# Substitutions in a minibinder against a Solanum NB-ARC domain-containing protein

The target is an NB-ARC domain-containing protein from Solanum.

Target sequence: MGGLGKTTLARKLYISPNIASSFPTHAWICVSQEYNKMDLLKTIIKSIQGCTKETLDLLERMAERDLEIYHHDLLKERKYLVVVDDVWHREAWESLKRAFPDSKNGSRVIITT

Starting binder sequence: RPNFIFVEIDKIFDFDDDGKERKARVYVYLVEDDDDDNLVYVEQEVEFDDEDDAFEFLSAHLQ

Co-folded model of the target and the binder:
């Protein structure tokens, strides 16, 4: 029950009907206290493609660069909204940004700290 | 018209003991193409008195 007096603006935006209808591809990811880029990217991919055995096996074989490319290509032709919640280190975006394509279609990333 | 918006929310509106919203500061970073097709990070620090103003501002910029 901690945080009953708190409202996250990002959550309110994410669940709003107008925003939800504008972004056919959407994911909300909570970052643990120890940021792990590969785990975060895998979680986003699973959220979009599902947790099939084929997907899980493929993701387990990827090095970091492979995973970045896969994630980028997955989102490349989609209009996406991804929320990365509770980011502990601002430089995390500098590490992540190569995995998020700018497809010039109105896709958005929201990061909360 | 921005093609990609990066939004960072540094502080979150919260409620006091009576359920009223408290002020917070929201940092919004907009990424725009310039006339030369270069990406330019435009930092926009915006302070809102209540959550509804912040919501309306961000809703407009996300869409």

Nothing here rests on binding measurements, as every structure and every outcome is a prediction.

## 1. What do p.Arg1Gln, p.Phe6Ile and p.Lys11Glu do to the starting binder?

They are predicted to stabilize the complex, and this mutant becomes the template, the design on which further substitutions are made and judged. On the binder's first strand, Ile6 lies against target Trp93 and Ile111 just as phenylalanine does, so a ring seems unnecessary there. Glu11 grazes target Thr7, and position 1 stays free. Binder Phe4 also gains contact with target Tyr80 and Ser107, though no single substitution can take the credit.

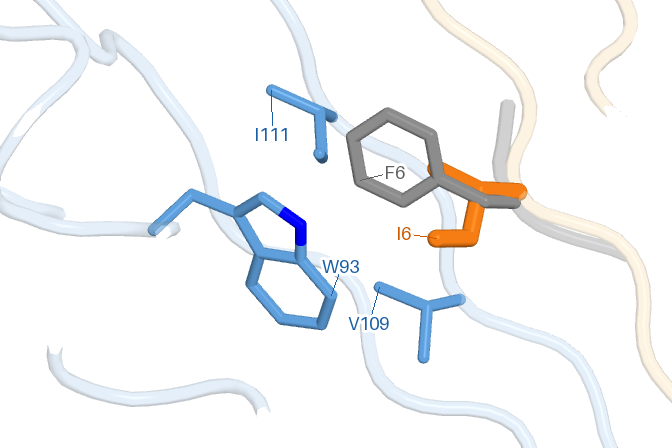
The p.Phe6Ile substitution beside target Trp93, Val109 and Ile111, with the old side chain gray, the new one orange and target residues blue. These views use one predicted model apiece and draw its polar contacts as dashes; some don't hold up in repeat predictions, and the text doesn't count them.

## 2. How does the template respond to p.Asn3His, p.Phe4Asn and p.Ile5Phe?

The mutant is less likely to bind, by the model. In the binder's opening loop, His3 and Asn4 form new hydrogen bonds, including to target Asp102 and Tyr80 respectively, while Phe5 keeps the strand paired. Position 4, however, loses its packing against target Tyr80 and Val109. Polar groups must shed water to bond, so the additions may not repay the loss of a buried ring.

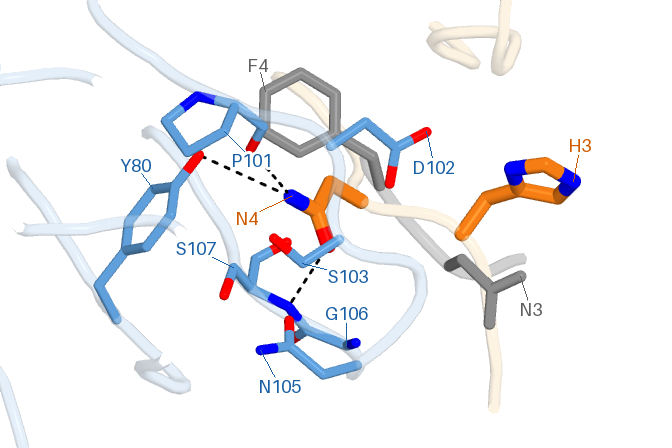
The p.Phe4Asn and p.Asn3His substitutions near target Tyr80, Asp102 and Ser107.

## 3. What follows from p.Phe55Met, p.His61Phe and p.Leu62Ser?

The combination is computed to be strongly unfavorable. No reliable bound structure emerges, leaving only the old contacts as clues. In the template, Phe55 on the helix and Leu62 just beyond it cover a largely hydrophobic target surface including Leu9, Leu13, Ile19 and Ile110, while His61 only brushes target Arg108. Small, polar serine plausibly leaves part of that surface bare.

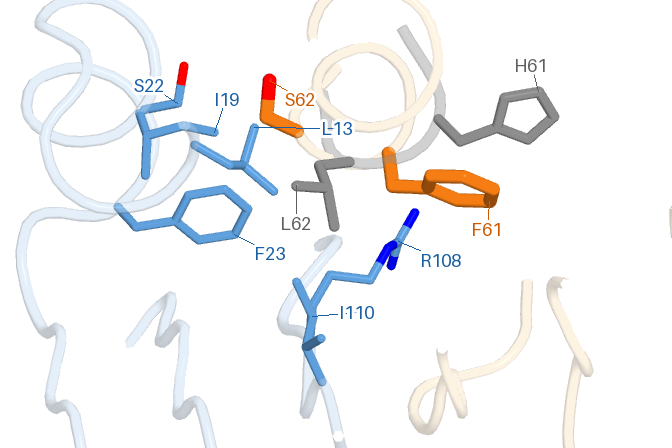
The p.Leu62Ser and p.His61Phe substitutions with target Leu13, Ile19, Arg108 and Ile110.

## 4. What is the effect of p.Val7Thr, p.Phe55Gln and p.Gln63Glu?

By the model, binding becomes far less likely, and the mutant cannot be placed with confidence. The template's Val7 pairs with the target strand, Phe55 rests on target Leu9, Lys12, Leu13 and Ser16, and Gln63 meets target Ile19. Each replacement adds polarity or charge beside hydrophobic residues, a possible reason for the loss.

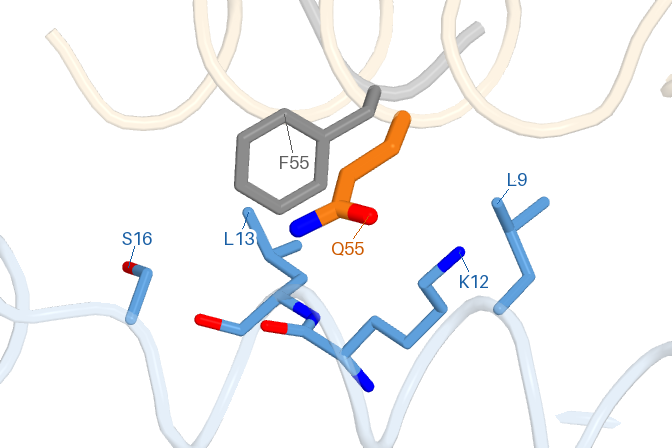
The p.Phe55Gln substitution with target Leu9, Lys12, Leu13 and Ser16.

## 5. How do p.Phe4Trp, p.Glu8Asp and p.Leu58Phe fare?

Together they are predicted to destabilize the complex. Binder Trp4 reaches target Trp93 and keeps Val109, but leaves Tyr80, Asp102 and Ser107. Asp8 hydrogen-bonds to target Thr113, and Phe58 on the helix retains leucine's partners. The binder shifts and loses backbone hydrogen bonds at its Val7 and Ile9, perhaps because the bulkier side chains disturb the strand's alignment.

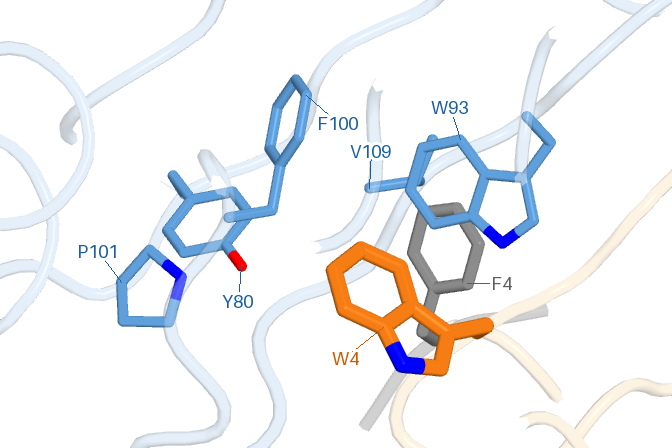
The p.Phe4Trp substitution near target Tyr80, Trp93 and Val109, with the old binder overlaid on the new pose.

## 6. What happens with p.Asn3Ser, p.Phe4Tyr and p.Phe15Arg?

This set is computed to be unfavorable. Binder Tyr4 hydrogen-bonds to the backbone of target Phe100 but keeps only Val109 of its packing partners. Ser3 trades bonds with target Gly106 and Arg108 for one with Asp102, and loop position 15 stays uninvolved. Binder Val7 and Ile9 lose backbone bonds, which probably outweighs the new polar contacts.

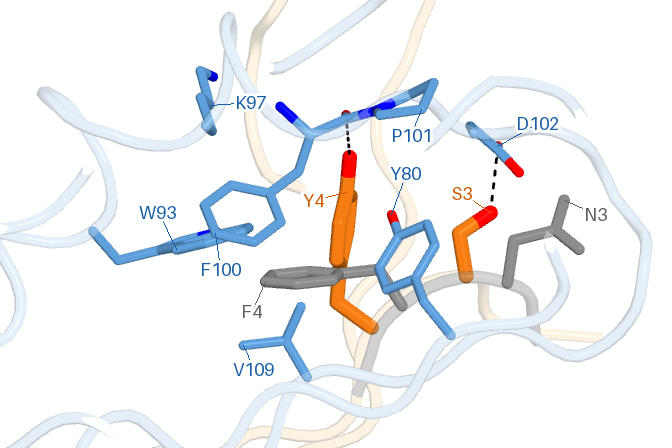
The p.Phe4Tyr and p.Asn3Ser substitutions near target Phe100, Asp102 and Val109, with the old binder overlaid on the new pose.

## 7. Where do p.Val7Ala, p.Phe15Leu and p.Ala54Ile lead?

They give a mutant that is less likely to bind, by the model, and whose placement is uncertain. The template's Val7 bonds through its backbone to target Val109 and Ile111, and Ala54 on the helix touches target Leu9. Alanine favors strands less than valine does and might loosen the pairing, but there are no dependable new contacts to confirm this.

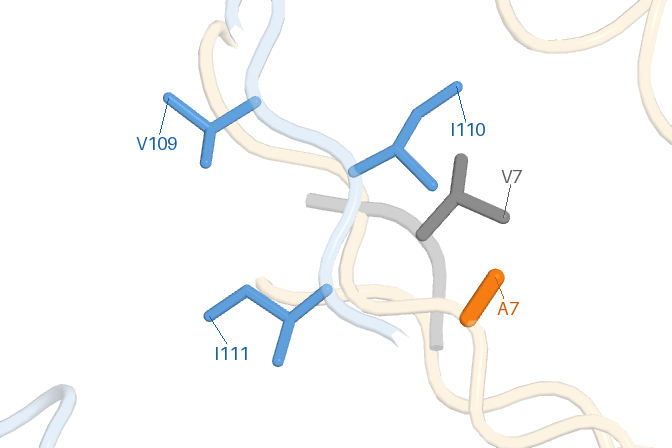
The p.Val7Ala substitution alongside target Val109, Ile110 and Ile111.

## 8. What comes of p.Phe4Ala, p.Leu58Met and p.Ser59Asn?

The predicted effect is to destabilize the complex. On the binder's helix, Met58 adds target Ile110 and Asn59 settles against target Leu13. Ala4, however, gives up all of phenylalanine's partners and touches only target Trp93. The binder moves, and its Val7 loses a backbone bond to target Val109. The extra helix contacts apparently cannot offset a poorly anchored loop and strand.

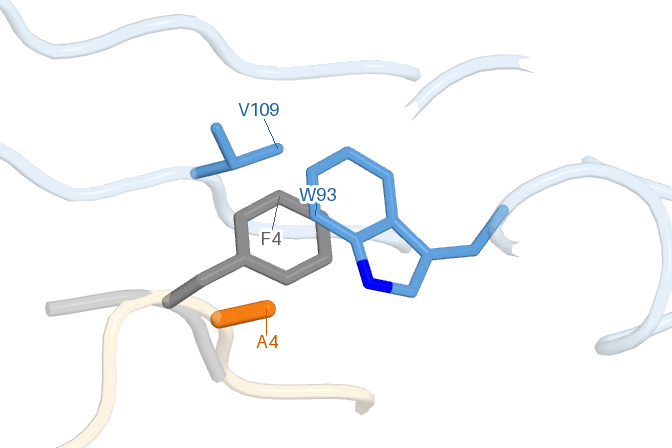
The p.Phe4Ala substitution near target Trp93 and Val109, with the old binder overlaid on the new pose.

## 9. How do p.Val7Asn, p.Glu8Val and p.Ile12Ala affect the complex?

These first-strand substitutions are computed to be unfavorable. Asn7 loses valine's backbone bonds to target Val109 and Ile111, while Val8 bonds to target Ile111 and Thr113, the partners of Ile9 in the template. This suggests that the strand slips by one residue. Ala12 also lacks isoleucine's contact with target Lys6.

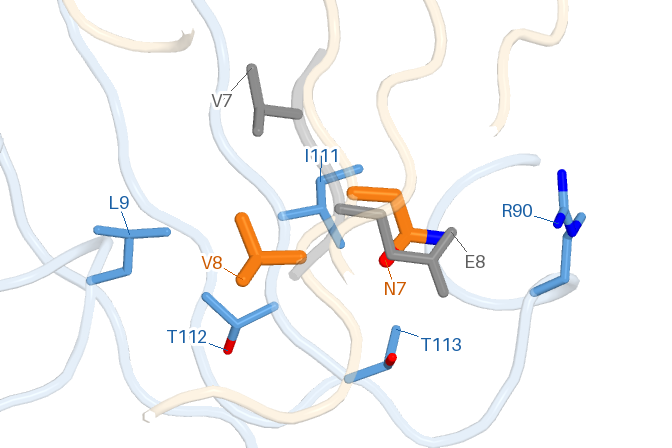
The p.Val7Asn and p.Glu8Val substitutions near target Ile111 and Thr113, with the old binder overlaid on the new pose.

## 10. What do p.Glu8Asp, p.Ile12Val and p.Asp14Glu change?

By the model, they make the design less likely to bind. Shortened, binder Asp8 scarcely reaches target Thr113 and Val12 leaves target Lys6, while position 14 remains free. The binder shifts, its Asn3 and Ile5 now pairing with target Val109 and Ile111. Even conservative substitutions seem able to alter which strand residues face each other.

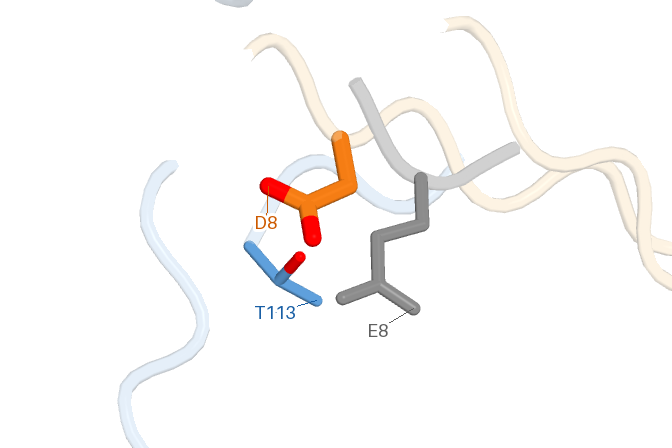
The p.Glu8Asp substitution beside target Thr113, with the old binder overlaid on the new pose.

## 11. What results from p.Phe4Ile, p.Ile9Val and p.Gln63His?

The three are predicted to destabilize the complex, and no trustworthy pose is found. The template's Ile9 both pairs with the target strand and packs against target Leu9, Ala10 and Ile110. Valine, one carbon smaller, may fill that space less well, although losing the ring at binder position 4 could matter as much.

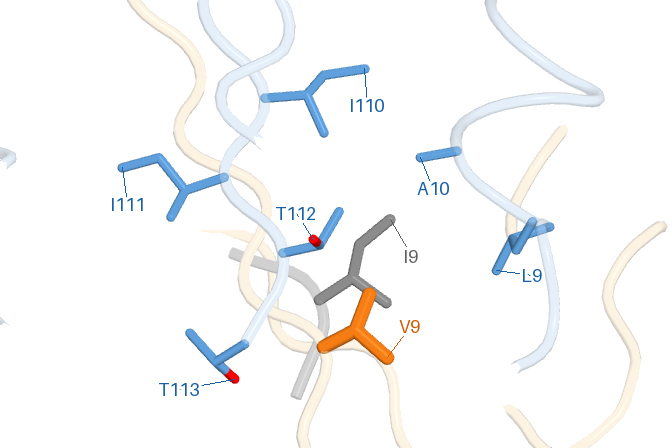
The p.Ile9Val substitution near target Leu9, Ala10 and Ile110, with the mutant overlaid on the template's pose.

## 12. How does a mutant with p.Pro2Trp, p.Asn3Tyr and p.Leu62Met compare?

It is less likely to bind than the template, by the model. Met62 keeps leucine's packing partners and adds target Phe23 and Leu81. In the binder's opening loop, though, Trp2 finds no lasting partner, Tyr3 loses the bonds to target Gly106 and Arg108, and Phe4 leaves target Tyr80. These losses may mask a useful change at position 62.

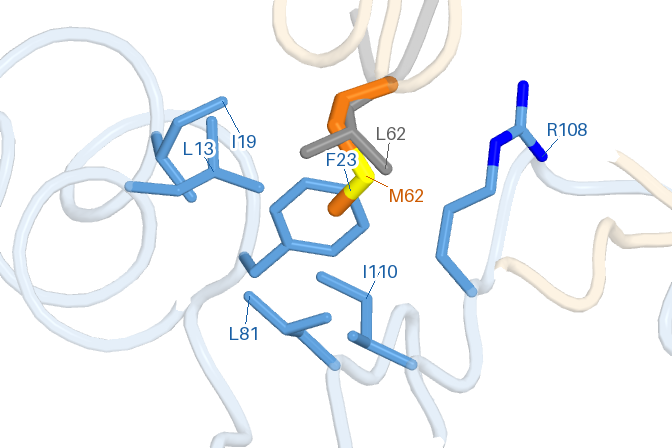
The p.Leu62Met substitution among target Leu13, Ile19, Phe23 and Leu81.

## 13. What happens with p.Pro2Lys, p.Ala24Leu and p.His61Tyr?

They are computed to be strongly favorable, and the mutant becomes the template. Where Pro2 only skims target Arg108, Lys2 forms backbone hydrogen bonds with target Lys104 and Gly106. Proline is rigid and lacks an amide hydrogen, so freeing the backbone may matter more than adding charge. On the second strand, Leu24 reaches target Gly5 and Lys6, which alanine does not. Tyr61 takes over from binder Leu62 in making a backbone bond to target Arg108. Any of the three could contribute.

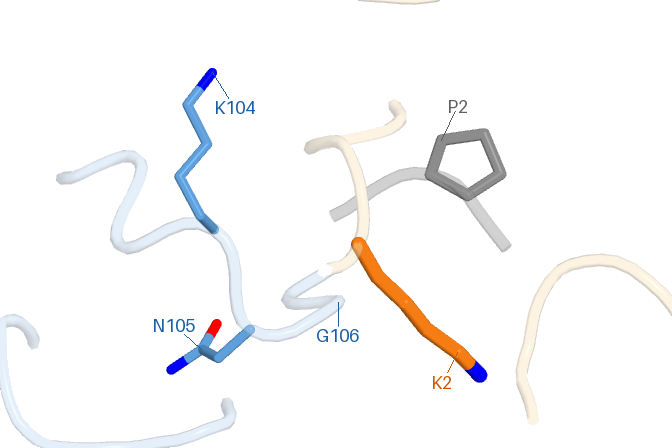
The p.Pro2Lys substitution near target Lys104, Asn105 and Gly106, with the old binder overlaid on the new pose.

## 14. How does this template respond to p.Lys2Arg, p.Phe55Tyr and p.Leu62Gln?

The substitutions are predicted to destabilize the complex. Arg2 still bonds to the target loop's backbone, and Tyr55 keeps target Lys12 and Leu13 while losing Ser16. Gln62 merely brushes target Leu13, Ile19 and Arg108, against which leucine packs. As with serine earlier, a polar side chain seems ill suited to this hydrophobic site.

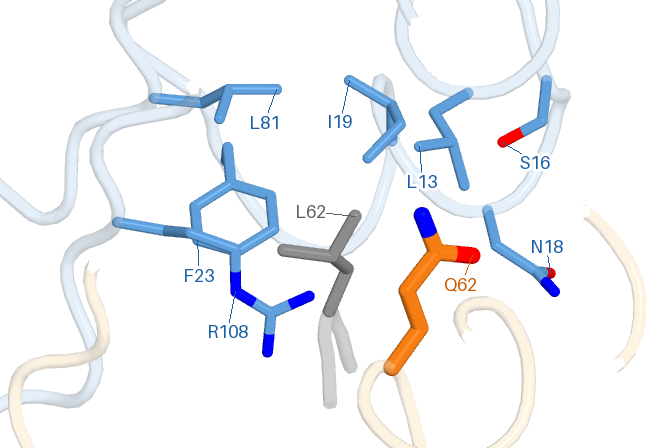
The p.Leu62Gln substitution with target Leu13, Ile19 and Arg108.

## 15. What is the effect of p.Glu51Leu, p.Asp52Ser and p.Ala54Leu?

This mutant is far less likely to bind, by the model. On the template's helix, Glu51 and Asp52 both form salt bridges with target Lys12. Their neutral replacements cannot, and they make little or no contact. Leu54 meets target Leu9 as alanine does. Lost charge pairing is the likeliest explanation, though crowding at position 54 may contribute.

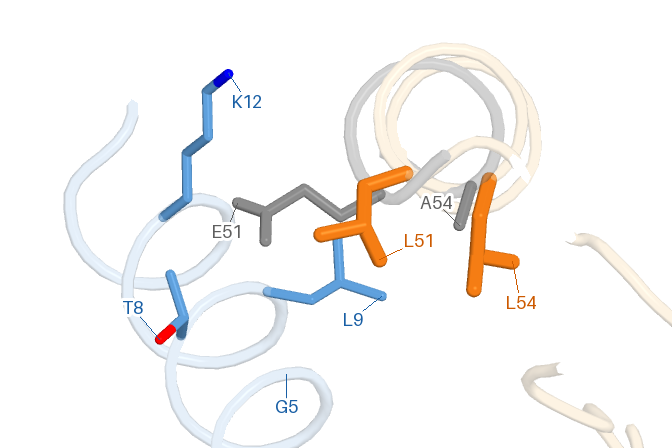
The p.Glu51Leu and p.Ala54Leu substitutions near target Gly5, Thr8, Leu9 and Lys12.

## 16. What do p.Asn38Pro and p.Leu62Phe do?

The pair is predicted to stabilize the complex, and both are kept. Phe62 retains target Leu13, Ile19 and Arg108 and adds Phe23, Leu81 and Ile110, suggesting that the ring fills this hydrophobic pocket better than leucine. Binder loop position 38 has no lasting target contact before or after, although proline could help indirectly by stiffening the loop.

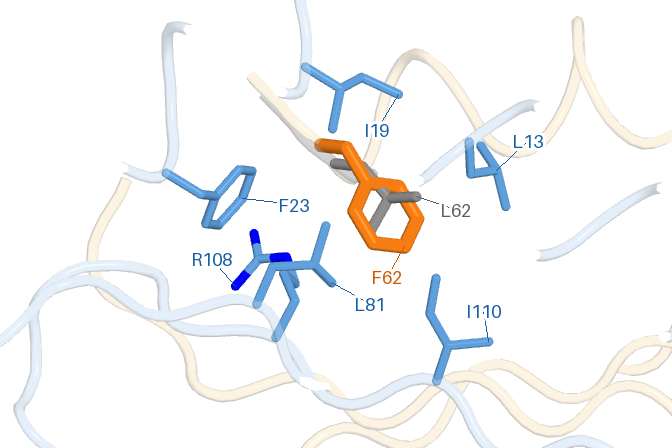
The p.Leu62Phe substitution among target Leu13, Ile19, Phe23, Leu81, Arg108 and Ile110.

## The resulting design

Mutant 16 is the best overall and, by the model, far more likely to bind than the starting binder, with a confidently predicted interface. It carries p.Arg1Gln, p.Pro2Lys, p.Phe6Ile, p.Lys11Glu, p.Ala24Leu, p.Asn38Pro, p.His61Tyr and p.Leu62Phe.

Final binder sequence: QKNFIIVEIDEIFDFDDDGKERKLRVYVYLVEDDDDDPLVYVEQEVEFDDEDDAFEFLSAYFQ

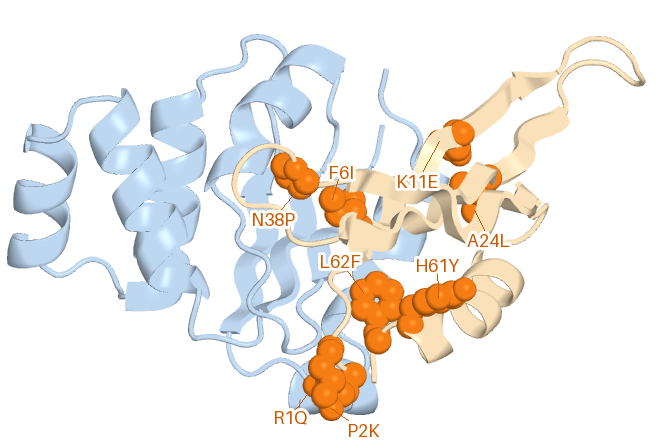
The whole final complex, with the target pale blue, the binder pale orange and side chains that differ from the start as orange spheres.

## What this target wants from a binder

Because the substitutions come in groups, preferences at single positions are inferences. The predictions favor a binder strand whose Ile5, Val7 and Ile9 pair with the backbone of target Val109, Ile111 and Thr113, with a hydrophobic residue at position 6 against target Trp93. Ahead of that strand, they favor Asn3 and Phe4, and possibly a residue more flexible than proline at position 2. Binder Glu11 and Leu24 extend the interface to target Gly5 and Lys6.

Along the binder's helix, the predictions favor acidic residues at 51 and 52 near target Lys12, a small Ala54, and hydrophobic Phe55 and Leu58 over target Leu13. Just beyond, they favor a large nonpolar side chain, phenylalanine, at 62. They argue against polar residues at 55 or 62, removing the helix's acidic pair, replacing Phe4, and any change that gains local contacts at the expense of the strand pairing.